Side-chain replacements in a minibinder directed at a bacterial salicylate esterase

The target is a bacterial salicylate esterase with the sequence: MEQNCLNDGESLRDSIPPRCQALFDSLARESDDRTMVMPFEMWREVLLNDADLELARSSYARLSPEPYQPWLDKLDLKQFYSLRIPKSYLYCTEDNVLPQGDWGWHPRMSSRLGLFRFVQMSGSHEVMFSNPVGLAEKMIAAGRD

The starting minibinder has the sequence: MTFRSVDDRFDRVLDAADELRRERGGRVIFGPSGGIIIVRTRDPEAIAIADELSRRFAIFLRPLVERYEARRR

All structures and binding outcomes described here are predictions, and none has experimental support.

Scoring of T2→S + D7→E + A16→L + F60→Y places its predicted binding far below that of the starting design, which serves as the baseline. Originally, binder T2 hydrogen-bonds to the backbone of target S64, D7 forms a salt bridge with target R62, A16 meets target A136, M139 and I140, and F60 lies against target L12, E66, P70 and W71. The variant cannot be placed reliably on the target, so the cause is unresolved.

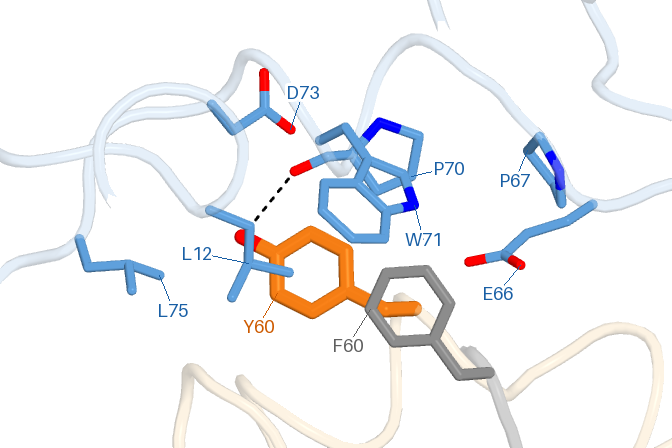
Binder F60→Y near target L12, E66, P70 and W71, with the old side chain gray, the new one orange and target residues blue. Throughout, dashed lines are the polar contacts of just the one model drawn; the text counts only contacts that most of the models share.

Computationally, the binder carrying R4→P binds better than the baseline, and replaces it. The loop arginine hydrogen-bonds to the backbone of target A61 and R62, whereas proline makes no lasting contact. However, binder V6 now reaches target R62 and F129, and binder R9 reaches target L55. A stiffer loop may help seat the first helix.

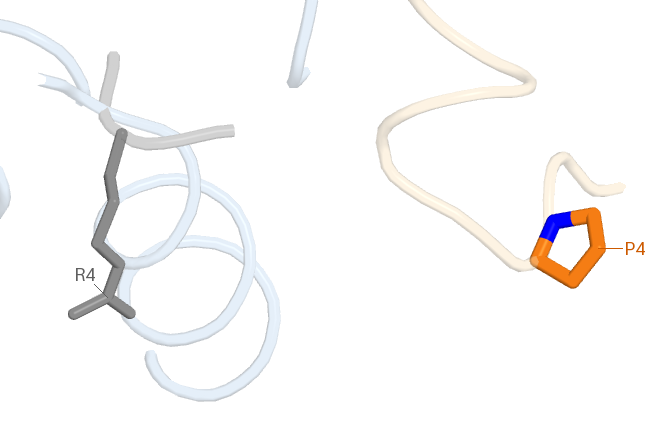
Binder R4→P, with the old binder superimposed on the new pose.

For F3→Y + R9→K + E19→D + R62→K, the predicted binding verdict is unfavorable. Binder Y3 gives up target P132 and V133, and K9 keeps the hydrogen bond to target F129 but loses target L55. The shorter D19 only grazes target I140, and binder K62 lacks the arginine's salt bridge to target E66. Each replacement is chemically conservative, yet each erodes a contact.

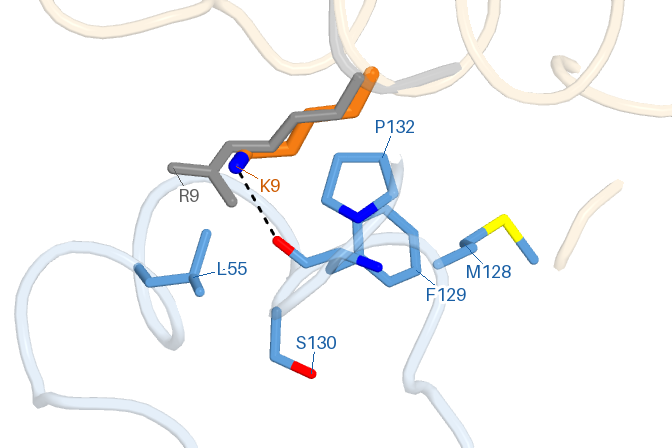
Binder R9→K beside target L55, F129 and P132.

Scoring puts R12→M + S33→G + I38→F + F57→L below the baseline in predicted binding. On the binder's second strand, F38 retains backbone pairing with target S88 and adds packing against target L90 and A142. Meanwhile, binder M12 loses target V133, L57 loosens from target L12, and G33 remains marginal. The losses may outweigh the added packing, although the effects cannot be separated.

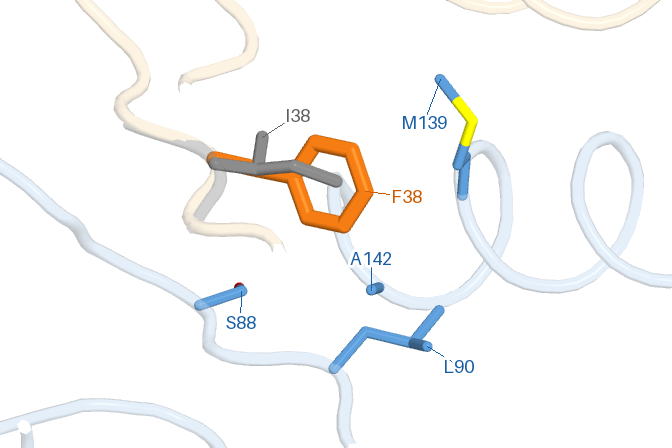
Binder I38→F among target S88, L90, M139 and A142.

The binder carrying D7→S + F30→M + A46→H + I59→V is computed to bind less well than the baseline. Binder S7 forfeits the salt bridge to target R62, and V59 exchanges target L12, E66 and W71 for P70. Binder H46 adds target I85, while M30 holds no contact. Loss of the charge pair and reduced loop packing are both plausible causes.

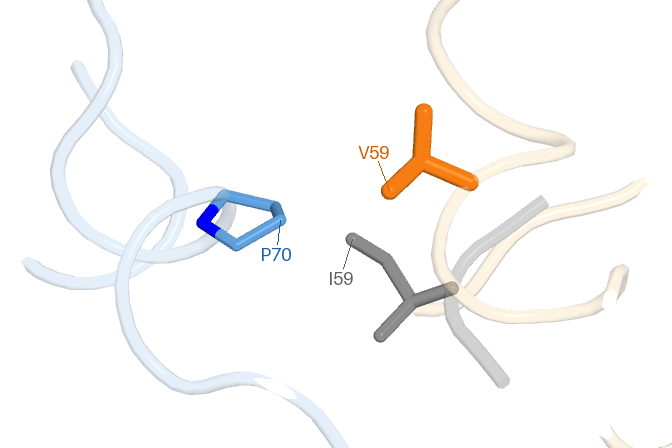
Binder I59→V near target P70, with the old binder superimposed on the new pose.

With V13→L + R40→E + I49→F + F57→I, the predicted verdict is strongly unfavorable. In the baseline, binder V13, I49 and F57 occupy nonpolar sites around target M139, F80 and L12, respectively, and binder R40 lies against target P86, G143 and D145. No dependable pose emerges for the variant, so crowding by the larger side chains, or repulsion between E40 and target D145, remains conjecture.

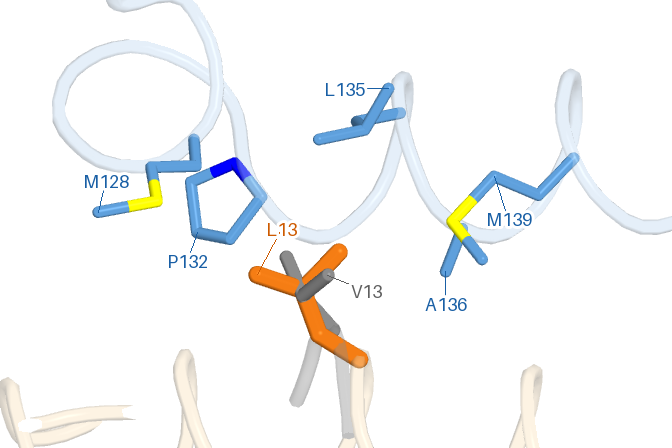
Binder V13→L with target M128, P132, L135 and M139.

Scoring of I59→S alone predicts weaker binding than the baseline. The loop isoleucine rests on target L12, E66 and W71, while serine merely brushes E66. This site appears to need more hydrocarbon surface than a small polar side chain offers.

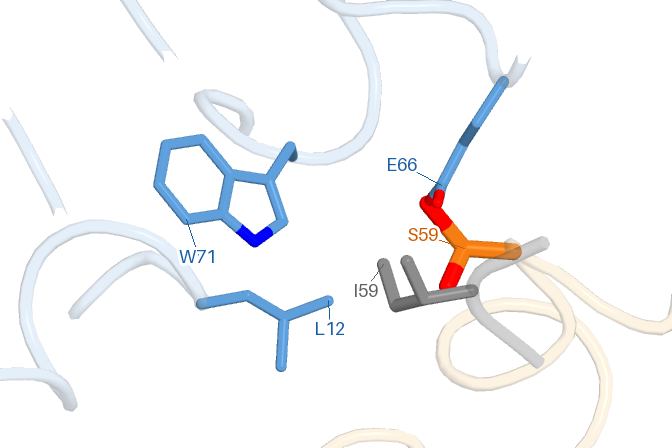
Binder I59→S beside target L12, E66 and W71.

Computationally, R12→Y binds favorably compared with the baseline, and it is carried forward alongside R4→P. On the first helix, tyrosine preserves the arginine's contacts with target P132 and V133 and extends to A136. A broad ring probably covers this nonpolar helical surface better than a flexible, charged chain does.

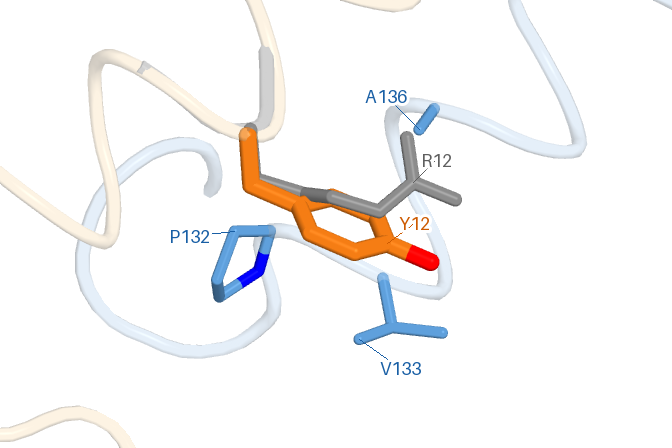
Binder R12→Y against target P132, V133 and A136.

For F60→Q, the modelled verdict is strongly unfavorable. In the current baseline, this loop phenylalanine nestles against target F24, M36, M38 and E66, and its backbone hydrogen-bonds to target S64 and E66. Glutamine makes only glancing contacts and loses those bonds. The ring seems to anchor the loop in a largely hydrophobic site that suits an amide poorly.

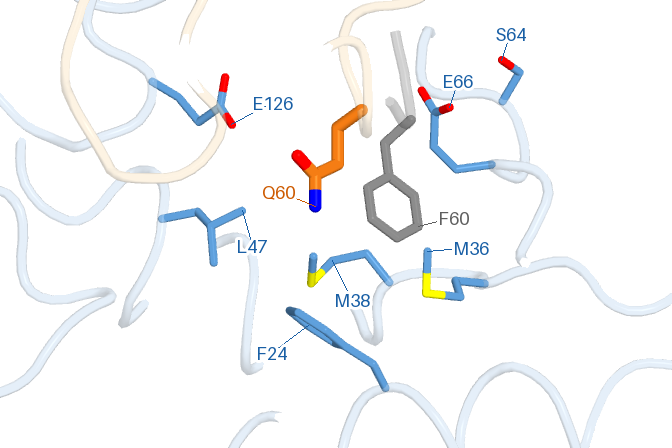
Binder F60→Q among target F24, M36, M38 and E66.

Scoring places L64→D far below the baseline in predicted binding. Leucine, on the third helix, lies against target R62 and F129; aspartate gives up both and instead forms a backbone hydrogen bond with target S64. No salt bridge to the target arginine appears, so the charge probably offers little in return for the lost nonpolar packing.

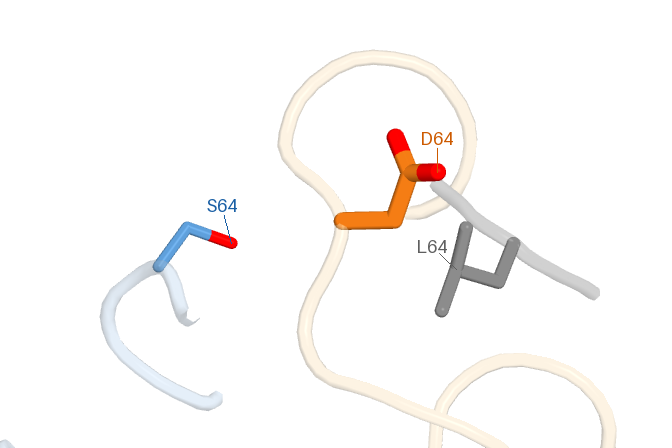
Binder L64→D near target S64, with the old binder superimposed on the new pose.

The binder carrying T41→N is computed to bind far worse than the baseline. Threonine, just beyond the second strand, rests on target I85, which asparagine scarcely reaches. The pose shifts, separating binder Y12, I29 and F30 from target A136, F80 and M128, respectively. A new salt bridge from binder E23 to target R144 does not compensate. The branched threonine may help position the whole binder.

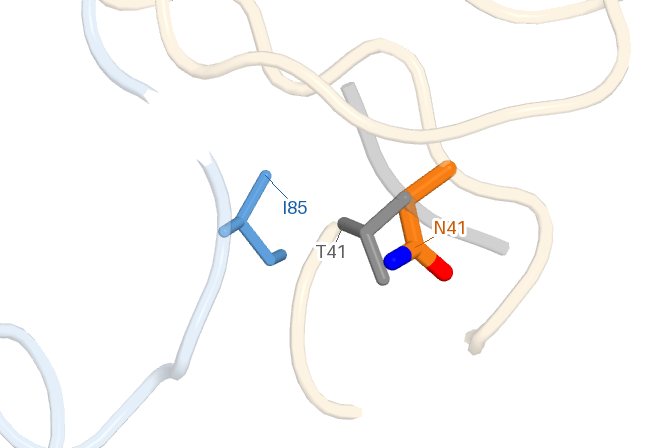
Binder T41→N beside target I85.

With F60→L, the predicted verdict is unfavorable. Leucine retains target M38 but loses the packing against F24, M36 and E66, along with the backbone hydrogen bonds. The penalty is smaller than for glutamine, suggesting that hydrophobicity helps but that the site also requires the size and shape of the ring.

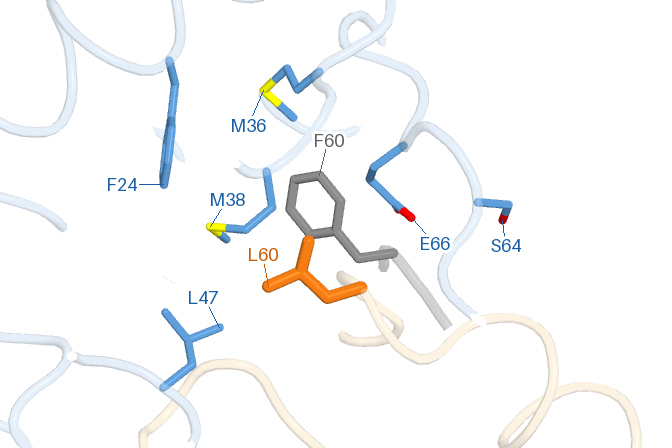
Binder F60→L among target F24, M36, M38 and E66.

Scoring of E19→K + F57→S + I59→L + P63→D leaves predicted binding about level with the baseline, which is retained. Binder K19 still meets target I140 despite the charge reversal, and D63 remains peripheral. Binder S57 largely releases target L12, while L59 picks it up and keeps target E66 and W71. One replacement may therefore offset its neighbor.

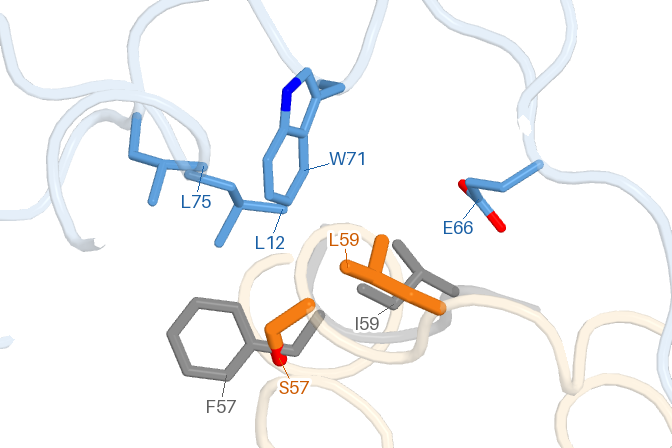
Binder F57→S + I59→L near target L12, E66, W71 and L75.

Computationally, P4→D + G31→D + S54→A + R67→E binds better than the baseline, and all four replacements are carried forward. On the third helix, binder R67 sits near the similarly charged target R62, and glutamate turns that encounter into a salt bridge. Binder D4 and A54 make no stable contact, and D31 only skirts target Y81, M109 and H125, although nearby binder S33 gains a hydrogen bond to target S15. Charge complementarity is an attractive explanation, but no variant isolates it.

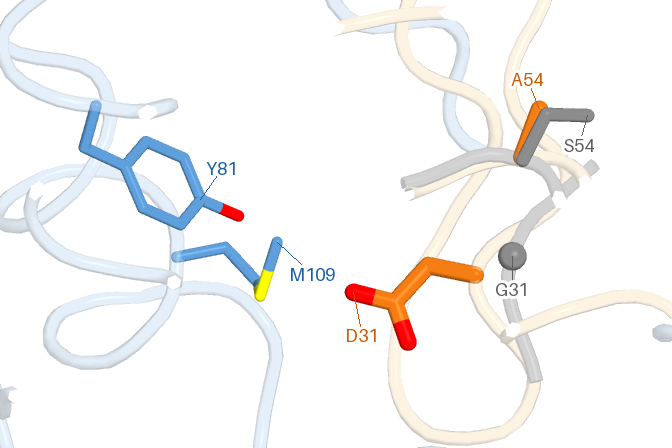
Binder G31→D + S54→A, shown with target Y81 and M109.

For R9→M + D31→M + L61→I + L64→Y, the predicted verdict is unfavorable. Binder M9 preserves the arginine's packing but cannot donate its hydrogen bond to the backbone of target F129. Binder I61 loses target L63 and F129, and Y64 loses target F129 while only grazing target R62. Binder M31 gains target W105, but S33 parts from target S15. Several losses converge on target F129, which may account for the decline.

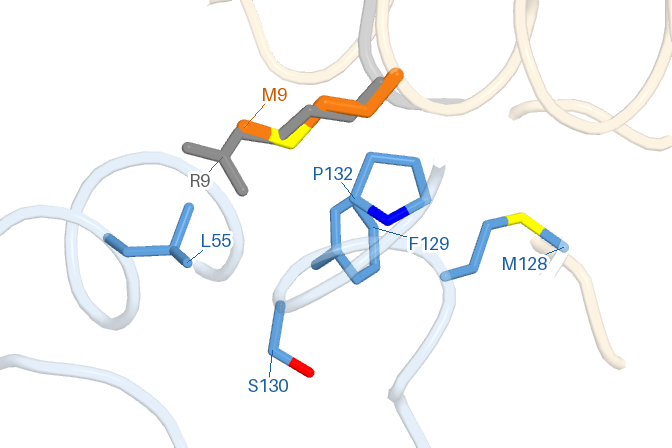
Binder R9→M beside target L55, F129 and P132.

Scoring of V13→L alone places its predicted binding far below the baseline. Leucine keeps the valine's contacts with target M128, P132, L135 and M139 and adds A136, so the local contacts do not explain the drop. Elsewhere, binder V6 loses target S58 and binder F60 loses target F24. The extra bulk may disturb the fit across the interface, and may also have contributed to the earlier combination containing it.

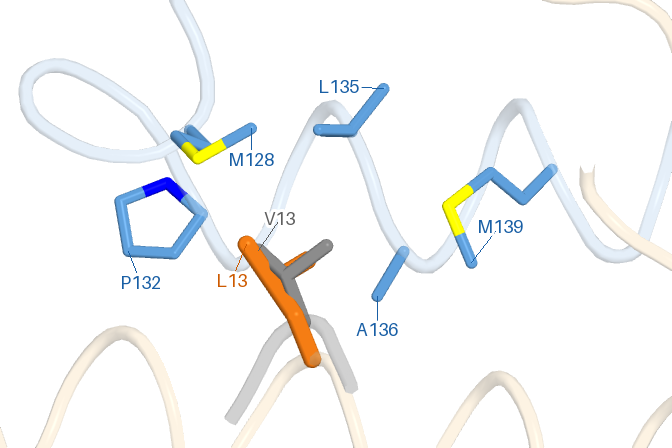
Binder V13→L among target M128, P132, L135, A136 and M139.

The binder carrying I37→F + V39→A + R40→P + L61→Q is computed to bind far worse than the baseline. Binder A39 gives up the valine's packing against target F80, I85 and K87. Binder P40 loses the backbone pairing with target P86, consistent with proline's lack of an amide hydrogen. Binder F37 adds target K87, and Q61 trades target L63 for a hydrogen bond to target E126, but damage to the strand probably dominates.

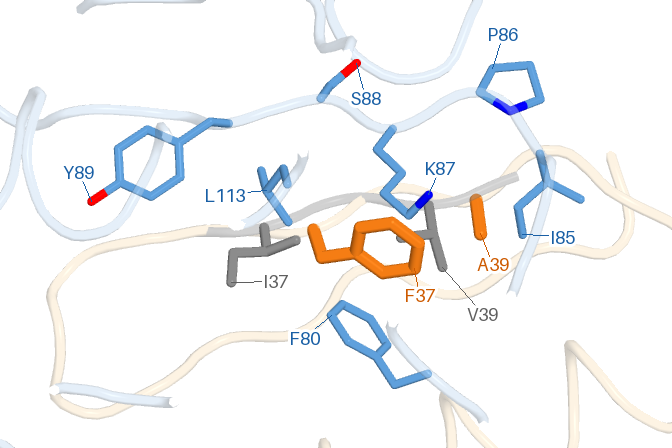
Binder I37→F + V39→A near target F80, I85, P86 and K87.

The best design overall carries R4→D (by way of proline) + R12→Y + G31→D + S54→A + R67→E. Its interface is modelled with confidence, and it is predicted to bind far better than the starting design.

Its sequence is: MTFDSVDDRFDYVLDAADELRRERGGRVIFDPSGGIIIVRTRDPEAIAIADELARRFAIFLRPLVEEYEARRR

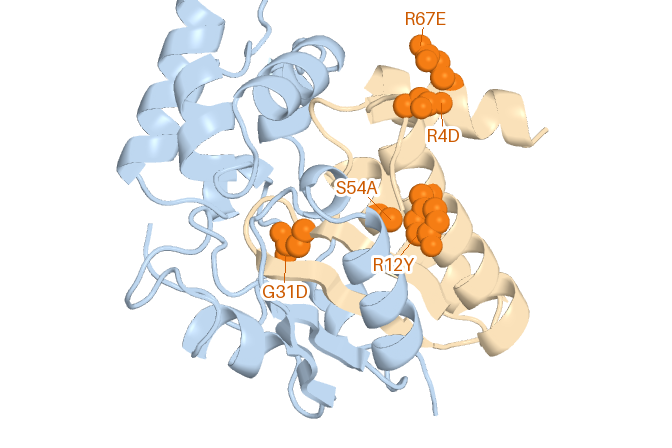
The final complex, with the target pale blue, the binder pale orange and side chains that differ from the start as orange spheres.

The predictions favor a binder strand whose I36, I38 and R40 pair with the backbone of target L90, S88 and P86, supported by the branched V39 and T41 against target I85. On the binder's first helix, they favor a compact valine at 13 and an aromatic tyrosine at 12, facing the nonpolar target helix from P132 to M139. The binder's second helix covers target F80 with the aliphatic I49 and L53. Beyond it, the preferences are isoleucine or perhaps leucine at 59, phenylalanine at 60 against target F24, M36 and M38, and leucine at 64 against target F129.

Less certainly, because the evidence comes from combined replacements, the predictions favor binder R9 and L61 beside target F129, and acidic residues at binder positions 7 and 67 around target R62. They disfavor added bulk at binder position 13, asparagine at 41, polar replacements at 59, 60 and 64, a smaller side chain at 60, and probably proline within the pairing strand.